The surface this nanobody covers is a largely hydrophobic stretch of helix and loop on a response regulatory domain-containing protein from Sphingobacteriales. Every structure and every effect on binding described here comes from a computer model rather than from an experiment.

Target sequence: MRNKVLVIEDEPIIGEMMCILLEMEGYKVVSLSDTAWARRKLEANDIALVMLDLNLGGENGQSMCSYIKQQPDFKDIPVILVSGSTDLEKIAADCGADDYLAKPFDLKDFVSKVNKWTGAGAAA

Starting nanobody: EVQLVESGGGLVQAGGSLGLSCSASGLTDNILSMGWYRQAPGKQREFVARIFGDNITRYADTVKGRFTISRDNAKNTVYLQMNSLKPEDTAVYYCSSVRWSGPEYWGQGTLVTVSS

Co-folded model of the target and the binder:
């Protein structure tokens, strides 16, 4: 069963919170603070979902989302964009993201979105 | 700005218990997390415990099962209940707060001394 979530978030405490929430829901987490190793993690792991922050310390999370959606091996992996940007819905549409989550977010909304897109977490 | 004030430090015998509190004031909107760190003489500041929201917690391995972090959201106060204290728990304990954006804020610290 695929239950690994890739989290790309450069703010350590926000990343830690996401990891805790996912682990509490039974997911395994692969965590990155930037996109440098994202391709290798996607290749080496059976990733069910990507949580991708738009603002990664000057990096463009939108470009990483577009990259994932253009790759035959990865394009079917759901990507949820996370950001405090007011344009988040448009950016998600432009890069082909499957969903988005605005910061600050309710912790229950985070879990609900993850479970929606993994399908496997929706049991029970 | 956020101001953090710790209280509850003191001298306690090994095996004893002590409760710390930390009150946040000022611009407390969007506090994502509050937590505790400690610094023993000659050592680097180390993580002790953190709470997100009402009840999502994380602990350093060295304190799991002995320390409990909790939060009173109505007063923006975080608590650290310390049980089964050991001499190696002796340190200045610092409260911290993290907002969804902006800098991390720190209290002035409160000294906990655990005597054998």
């Amino acid at each position: 069963m695929r239950n690994k979530v890739l989290v790309i978030e450069d703010e350590p405490i926000i990343g830690e919170m996401m990891c805790i929430l996912l682990e509490m829901e039974g997911y395994k987490v692969v965590s990155l603070s930037d996109t440098a190793w994202a391709r290798r993690k996607l290749e080496a792991n059976d990733i069910a979902l990507v949580m991708l922050d738009l603002n990664l310390g000057g990096e463009n999370g939108q470009s990483m989302c577009s990259y994932i959606k253009q790759q035959p091996d990865f394009k079917d992996i759901p990507v949820i964009l996370v950001s405090g940007s007011t344009d988040l819905e448009k950016i998600a549409a432009d890069c082909g993201a499957d969903d988005y989550l605005a910061k600050p977010f309710d912790l229950k909304d985070f879990v609900s979105k993850v479970n929606k897109w993994t399908g496997a977490g929706a049991a029970a | 700005e956020v101001q953090l004030v710790e209280s509850g430090g003191g001298l306690v015998q090994a095996g004893g218990s002590l409760g710390l509190s930390c009150s946040a004031s000022g611009l407390t909107d969007n506090i994502l997390s509050m937590g505790w760190y400690r610094q023993a003489p000659g050592k680097q500041r180390e993580f002790v415990a953190r709470i997100f929201g009402d009840n999502i917690t994380r602990y350093a391995d060295t304190v799991k099962g002995r320390f409990t972090i909790s939060r009173d959201n109505a007063k923006n106060t975080v608590y650290l209940q310390m049980n089964s204290l050991k001499p190696e728990d002796t340190a200045v304990y610092y409260c911290s707060s993290v907002r969804w954006s902006g800098p991390e804020y720190w209290g002035q610290g409160t000294l906990v001394t655990v005597s054998s």

Residues are numbered sequentially along each chain, not by an antibody scheme. At the start, the binder's L32 in CDR1 rests on target I14 and M17. In CDR2, R50 and R58 form salt bridges with target E16, while F52 and I56 between them cover target I13, M17, I20, L21 and M24. In CDR3, V98 meets target I13, and W100 reaches the target loop K103 to F105. Each trial alters the binder and is compared with the baseline, the best design so far.

Trial 1. Is the R58N, P103A variant worth pursuing for binding?

Prediction: Yes, it binds better. Binder position 58 trades its salt bridge with target E16 for a hydrogen bond and still lies against E16 and I20, so a neutral polar group seems sufficient here. Position 103 in CDR3 has no lasting contact before or after, while binder L32 gains target I13. Neither substitution can be credited alone, and both enter the baseline.

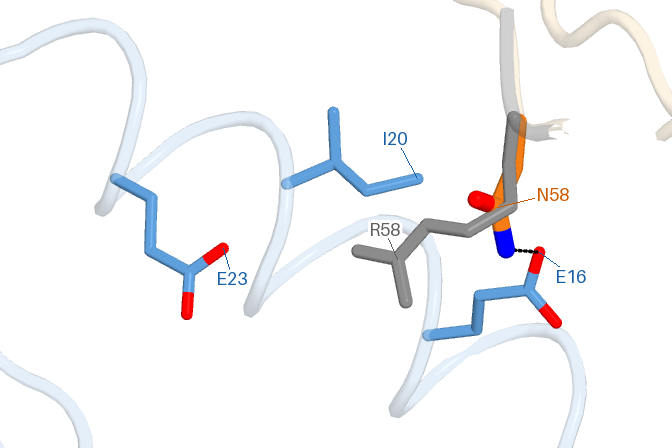
R58N beside target E16, I20 and E23, with the old side chain gray, the new one orange and target residues blue. In every panel, a dashed line is a polar contact in that particular model; the text goes by what most predictions agree on, which may be fewer bonds.

Trial 2. How do I56Q and W100Y change binding?

Prediction: They erode it severely, and the model cannot place the binder reliably. Binder I56 covers target I20, L21 and M24, and W100 spans M17 and the K103 to F105 loop. A polar glutamine and a smaller ring may each cover these surfaces poorly.

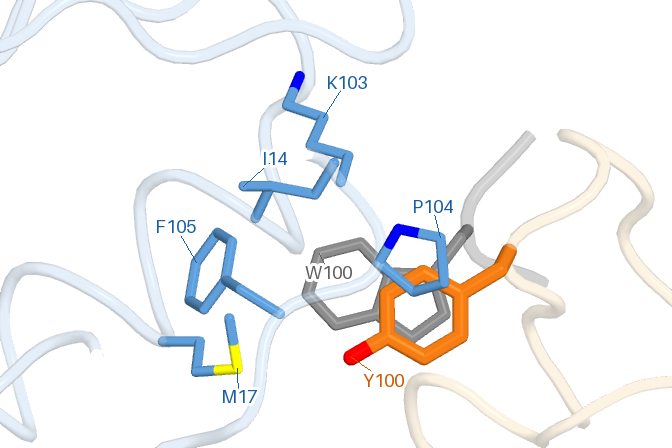
W100Y laid onto the earlier design's pose, near target I14, M17 and K103 to F105.

Trial 3. Is there any binding penalty from L32A with G102P?

Prediction: Yes, a large one, with no dependable pose. Alanine probably cannot fill the space binder L32 occupies against target I13, I14 and M17. Binder G102 only grazes target E11, but proline could constrain CDR3, so either substitution may be responsible.

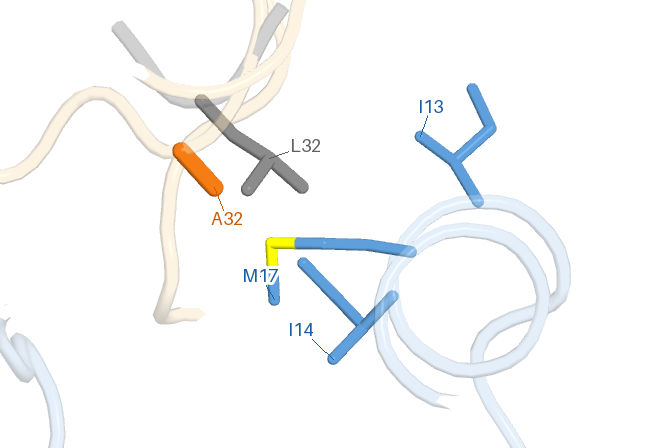
L32A beside target I13, I14 and M17.

Trial 4. Would the N30V, T57I variant bind more weakly than the baseline, or more strongly?

Prediction: Probably neither; they are roughly equal. In CDR1, valine turns a glancing contact with target P104 into a fuller one. In CDR2, isoleucine skims target I20 just as threonine does. Extra hydrophobicity at these edges appears to add little, and the baseline stands.

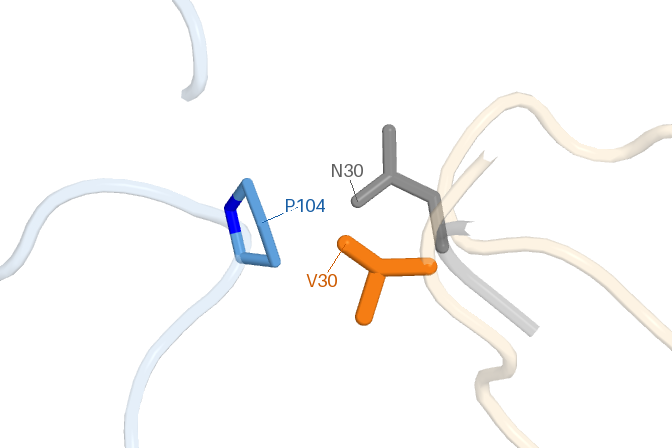
N30V beside target P104.

Trial 5. Judge the I56L, N58H variant: does binding drop?

Prediction: No, it holds steady. Leucine keeps target I20, L21 and M24 and also reaches L107. Histidine, like asparagine, hydrogen bonds to target E16 and touches I20. Both preserve the local chemistry, but the pair is not carried forward.

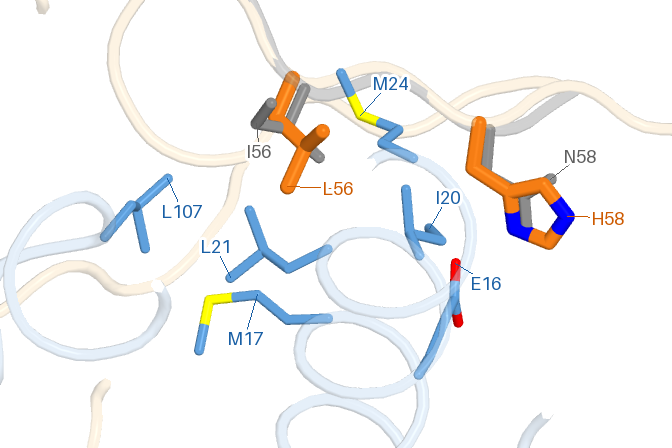
I56L and N58H among target E16, M17, I20, L21, M24 and L107.

Trial 6. Following L32H, how does the binder compare with the baseline?

Prediction: It binds far worse. Histidine still meets target I13, I14 and M17, but the pose shifts and binder F52 loses I13. A flat, polar ring seems a poor replacement for leucine among these nonpolar side chains.

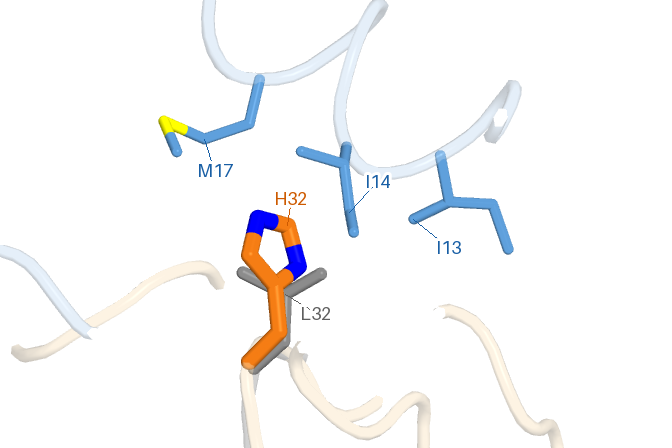
L32H beside target I13, I14 and M17.

Trial 7. Is the N30K, R50M variant worth pursuing for binding?

Prediction: No, it binds much worse, and its placement is uncertain. Binder R50 leans on target I13 and pairs with the charge of E16, a salt bridge methionine cannot make. That loss is a plausible cause, though lysine replacing N30, on the fringe by target P104, may contribute.

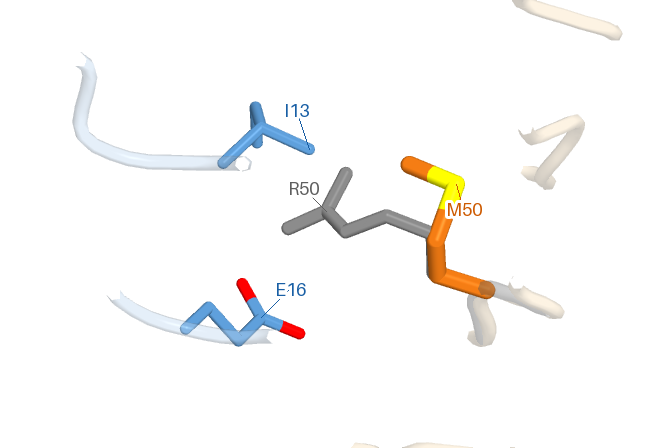
R50M laid onto the earlier design's pose, near target I13 and E16.

Trial 8. Briefly, what do R50D and G102K do to binding?

Prediction: They erode it sharply, leaving no trustworthy pose. Aspartate replaces the positive partner of target E16 with a like charge, while lysine adds bulk near target E11. Both trials that remove binder R50 point to its importance, although neither isolates it.

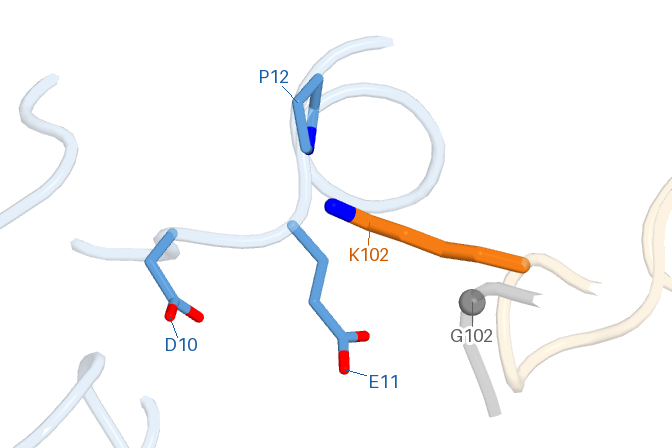
G102K beside target D10, E11 and P12.

Trial 9. Does F52V carry any binding penalty?

Prediction: Yes, a heavy one, and the model settles on no clear arrangement. In the baseline, the ring of binder F52 lies across target I13, E16 and M17. Valine is also hydrophobic but is probably too small to span this face of the helix.

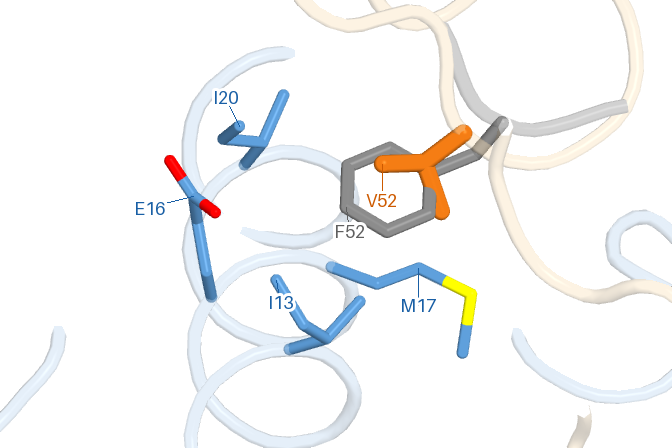
F52V beside target I13, E16, M17 and I20.

Trial 10. Would the F52Y, V98L variant bind more weakly than the baseline, or more strongly?

Prediction: More weakly, most likely. Tyrosine keeps the ring's contacts and adds hydrogen bonds to target E16 and the backbone of I13. Leucine meets I13 as valine does. The contacts do not explain the decline; burying a hydroxyl or crowding position 98 might.

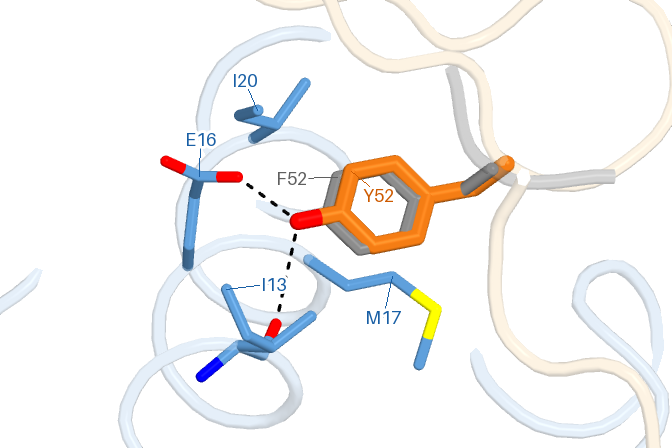
F52Y beside target I13, E16, M17 and I20.

Trial 11. Judge the V98W, G102K variant: does binding drop?

Prediction: Yes, it drops. Tryptophan stays against target I13, and lysine lies along target E11 without forming a salt bridge, but binder L32 loses I13. Bulk at 98 may displace that leucine, although the lysine could share the blame.

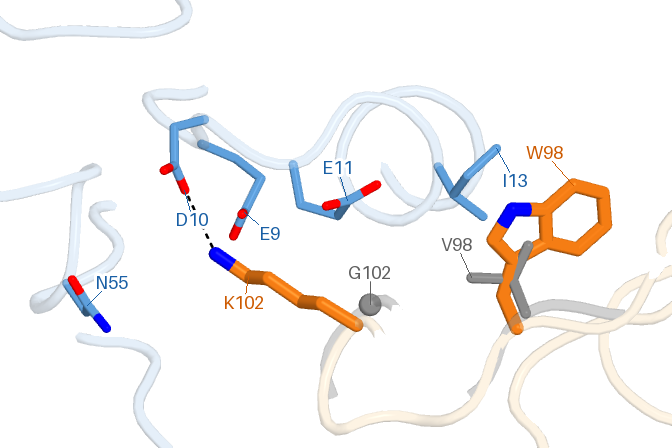
V98W and G102K near target E9, D10, E11, I13 and N55.

Trial 12. Following S33A and I56L, how does the binder compare with the baseline?

Prediction: It binds better. Leucine again adds target L107 to the I20, L21 and M24 patch, and binder R50 now lies against target E16 as well as pairing with its charge. Alanine in CDR1, like serine, only brushes target I13. I56L brings no net gain alongside N58H, so it cannot simply take the credit here. Both substitutions join the baseline.

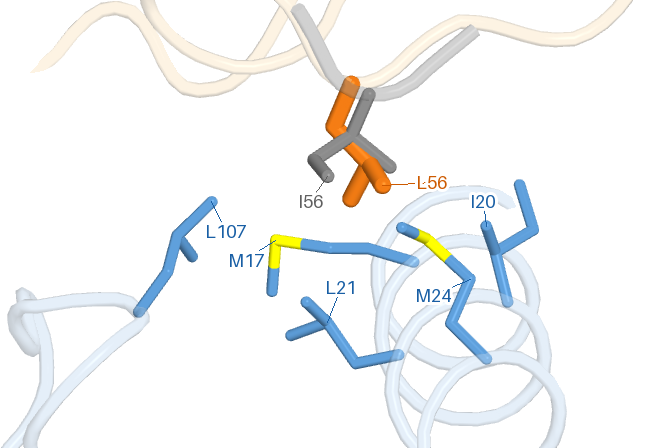
I56L among target M17, I20, L21, M24 and L107.

Trial 13. Is the F52L variant worth pursuing for binding?

Prediction: No, it binds far worse. Leucine retains target I13, E16 and M17, yet binder N58 loses target I20. Together with F52V, this suggests that the site needs a broad aromatic face, and that touching the same residues is not enough.

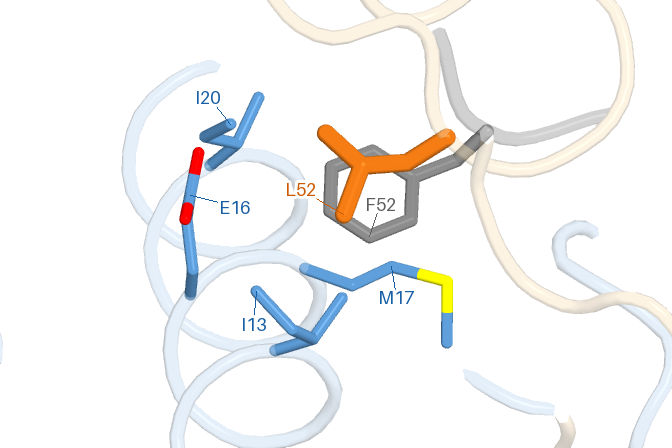
F52L beside target I13, E16, M17 and I20.

Trial 14. In short, how do L56Y and N58E change binding?

Prediction: They erode it greatly. Tyrosine keeps target L21, M24 and L107 but gives up I20, which binder F52 picks up. Glutamate replaces the hydrogen bond to target E16 with a nearby like charge, and binder R50 and F52 no longer nestle against E16. Repulsion is a likely factor, possibly compounded by the larger residue at 56.

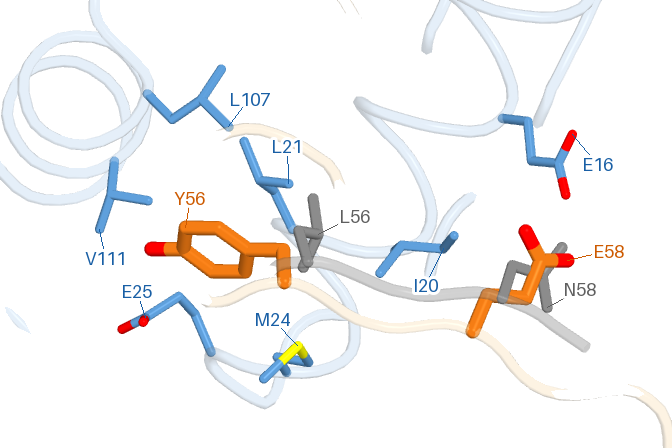
L56Y and N58E near target E16, I20, L21, M24 and L107.

Trial 15. Is there any binding penalty from L56K with W100R?

Prediction: Yes, a steep one, and the binder's position becomes doubtful. Two hydrophobic side chains become positively charged, one at the patch around target L21 and M24, the other by target M17 and the K103 to F105 loop. Those surfaces probably offer little to offset burying a charge.

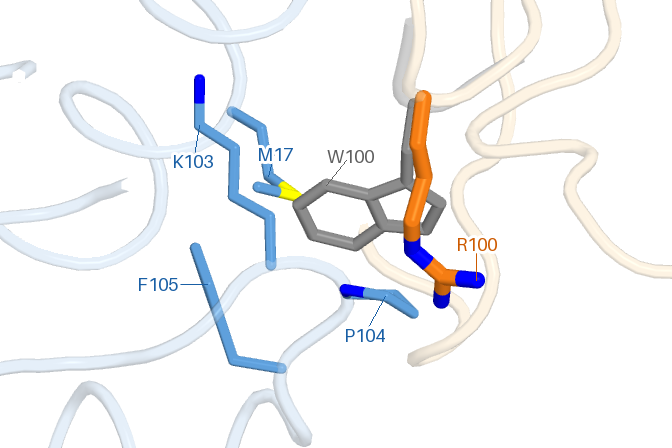
W100R laid onto the earlier design's pose, near target M17 and K103 to F105.

Trial 16. Would the V98S variant bind more weakly than the baseline, or more strongly?

Prediction: More strongly, most likely. Serine keeps the contact with target I13, and binder W100 gains target I14. A smaller residue may give the tryptophan room to settle, which fits the poorer predictions for variants with leucine or tryptophan at 98. V98S enters the baseline.

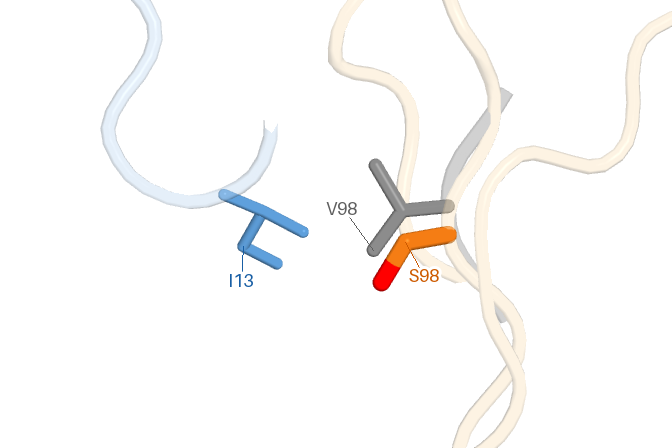
V98S beside target I13.

Trial 17. Judge the W100M variant: does binding drop?

Prediction: Yes, it drops a long way. Methionine holds target P104 and F105 but loses I14, M17 and K103, and binder L56 loses target L107. A slender chain apparently cannot bridge helix and loop as the indole ring does.

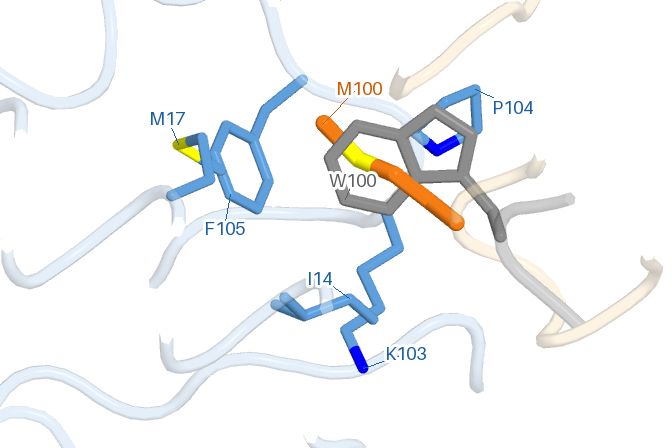
W100M near target I14, M17 and K103 to F105.

The best design overall comes from trial 16 and carries S33A, I56L, R58N, V98S and P103A. It is predicted to bind far better than the start, with a confidently modelled interface.

Final nanobody: EVQLVESGGGLVQAGGSLGLSCSASGLTDNILAMGWYRQAPGKQREFVARIFGDNLTNYADTVKGRFTISRDNAKNTVYLQMNSLKPEDTAVYYCSSSRWSGAEYWGQGTLVTVSS

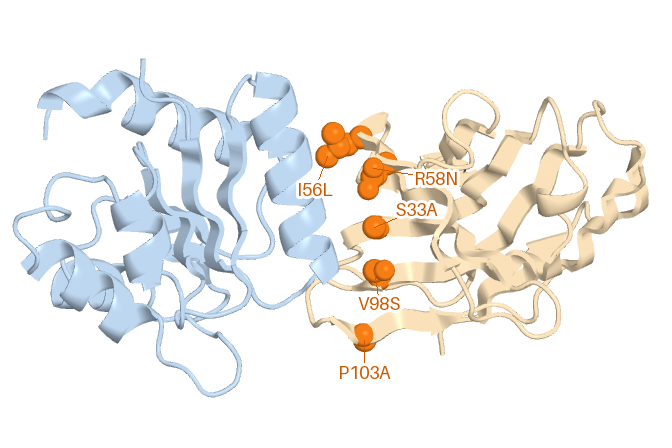
The final complex, with the target pale blue, the binder pale orange and the side chains that differ from the start as orange spheres.

For this target, the predictions favor well-fitted hydrophobic side chains at four binder positions: leucine at 32 against target I13, I14 and M17; phenylalanine at 52 across I13, E16 and M17; leucine or isoleucine at 56 on the I20, L21 and M24 patch; and tryptophan at 100 between the helix and the K103 to F105 loop. Target E16 is best met by arginine at binder position 50 and a neutral hydrogen-bonding residue, such as asparagine, at 58. Position 98 does best with a small serine.

The predictions disfavor polar replacement at 32 and loss of the aromatic ring at 52 or 100. With less certainty, since these come from paired substitutions, they also disfavor acids facing target E16, polar or charged residues at 56, and bulk at 98. Added contacts or hydrogen bonds are no guarantee of better predicted binding.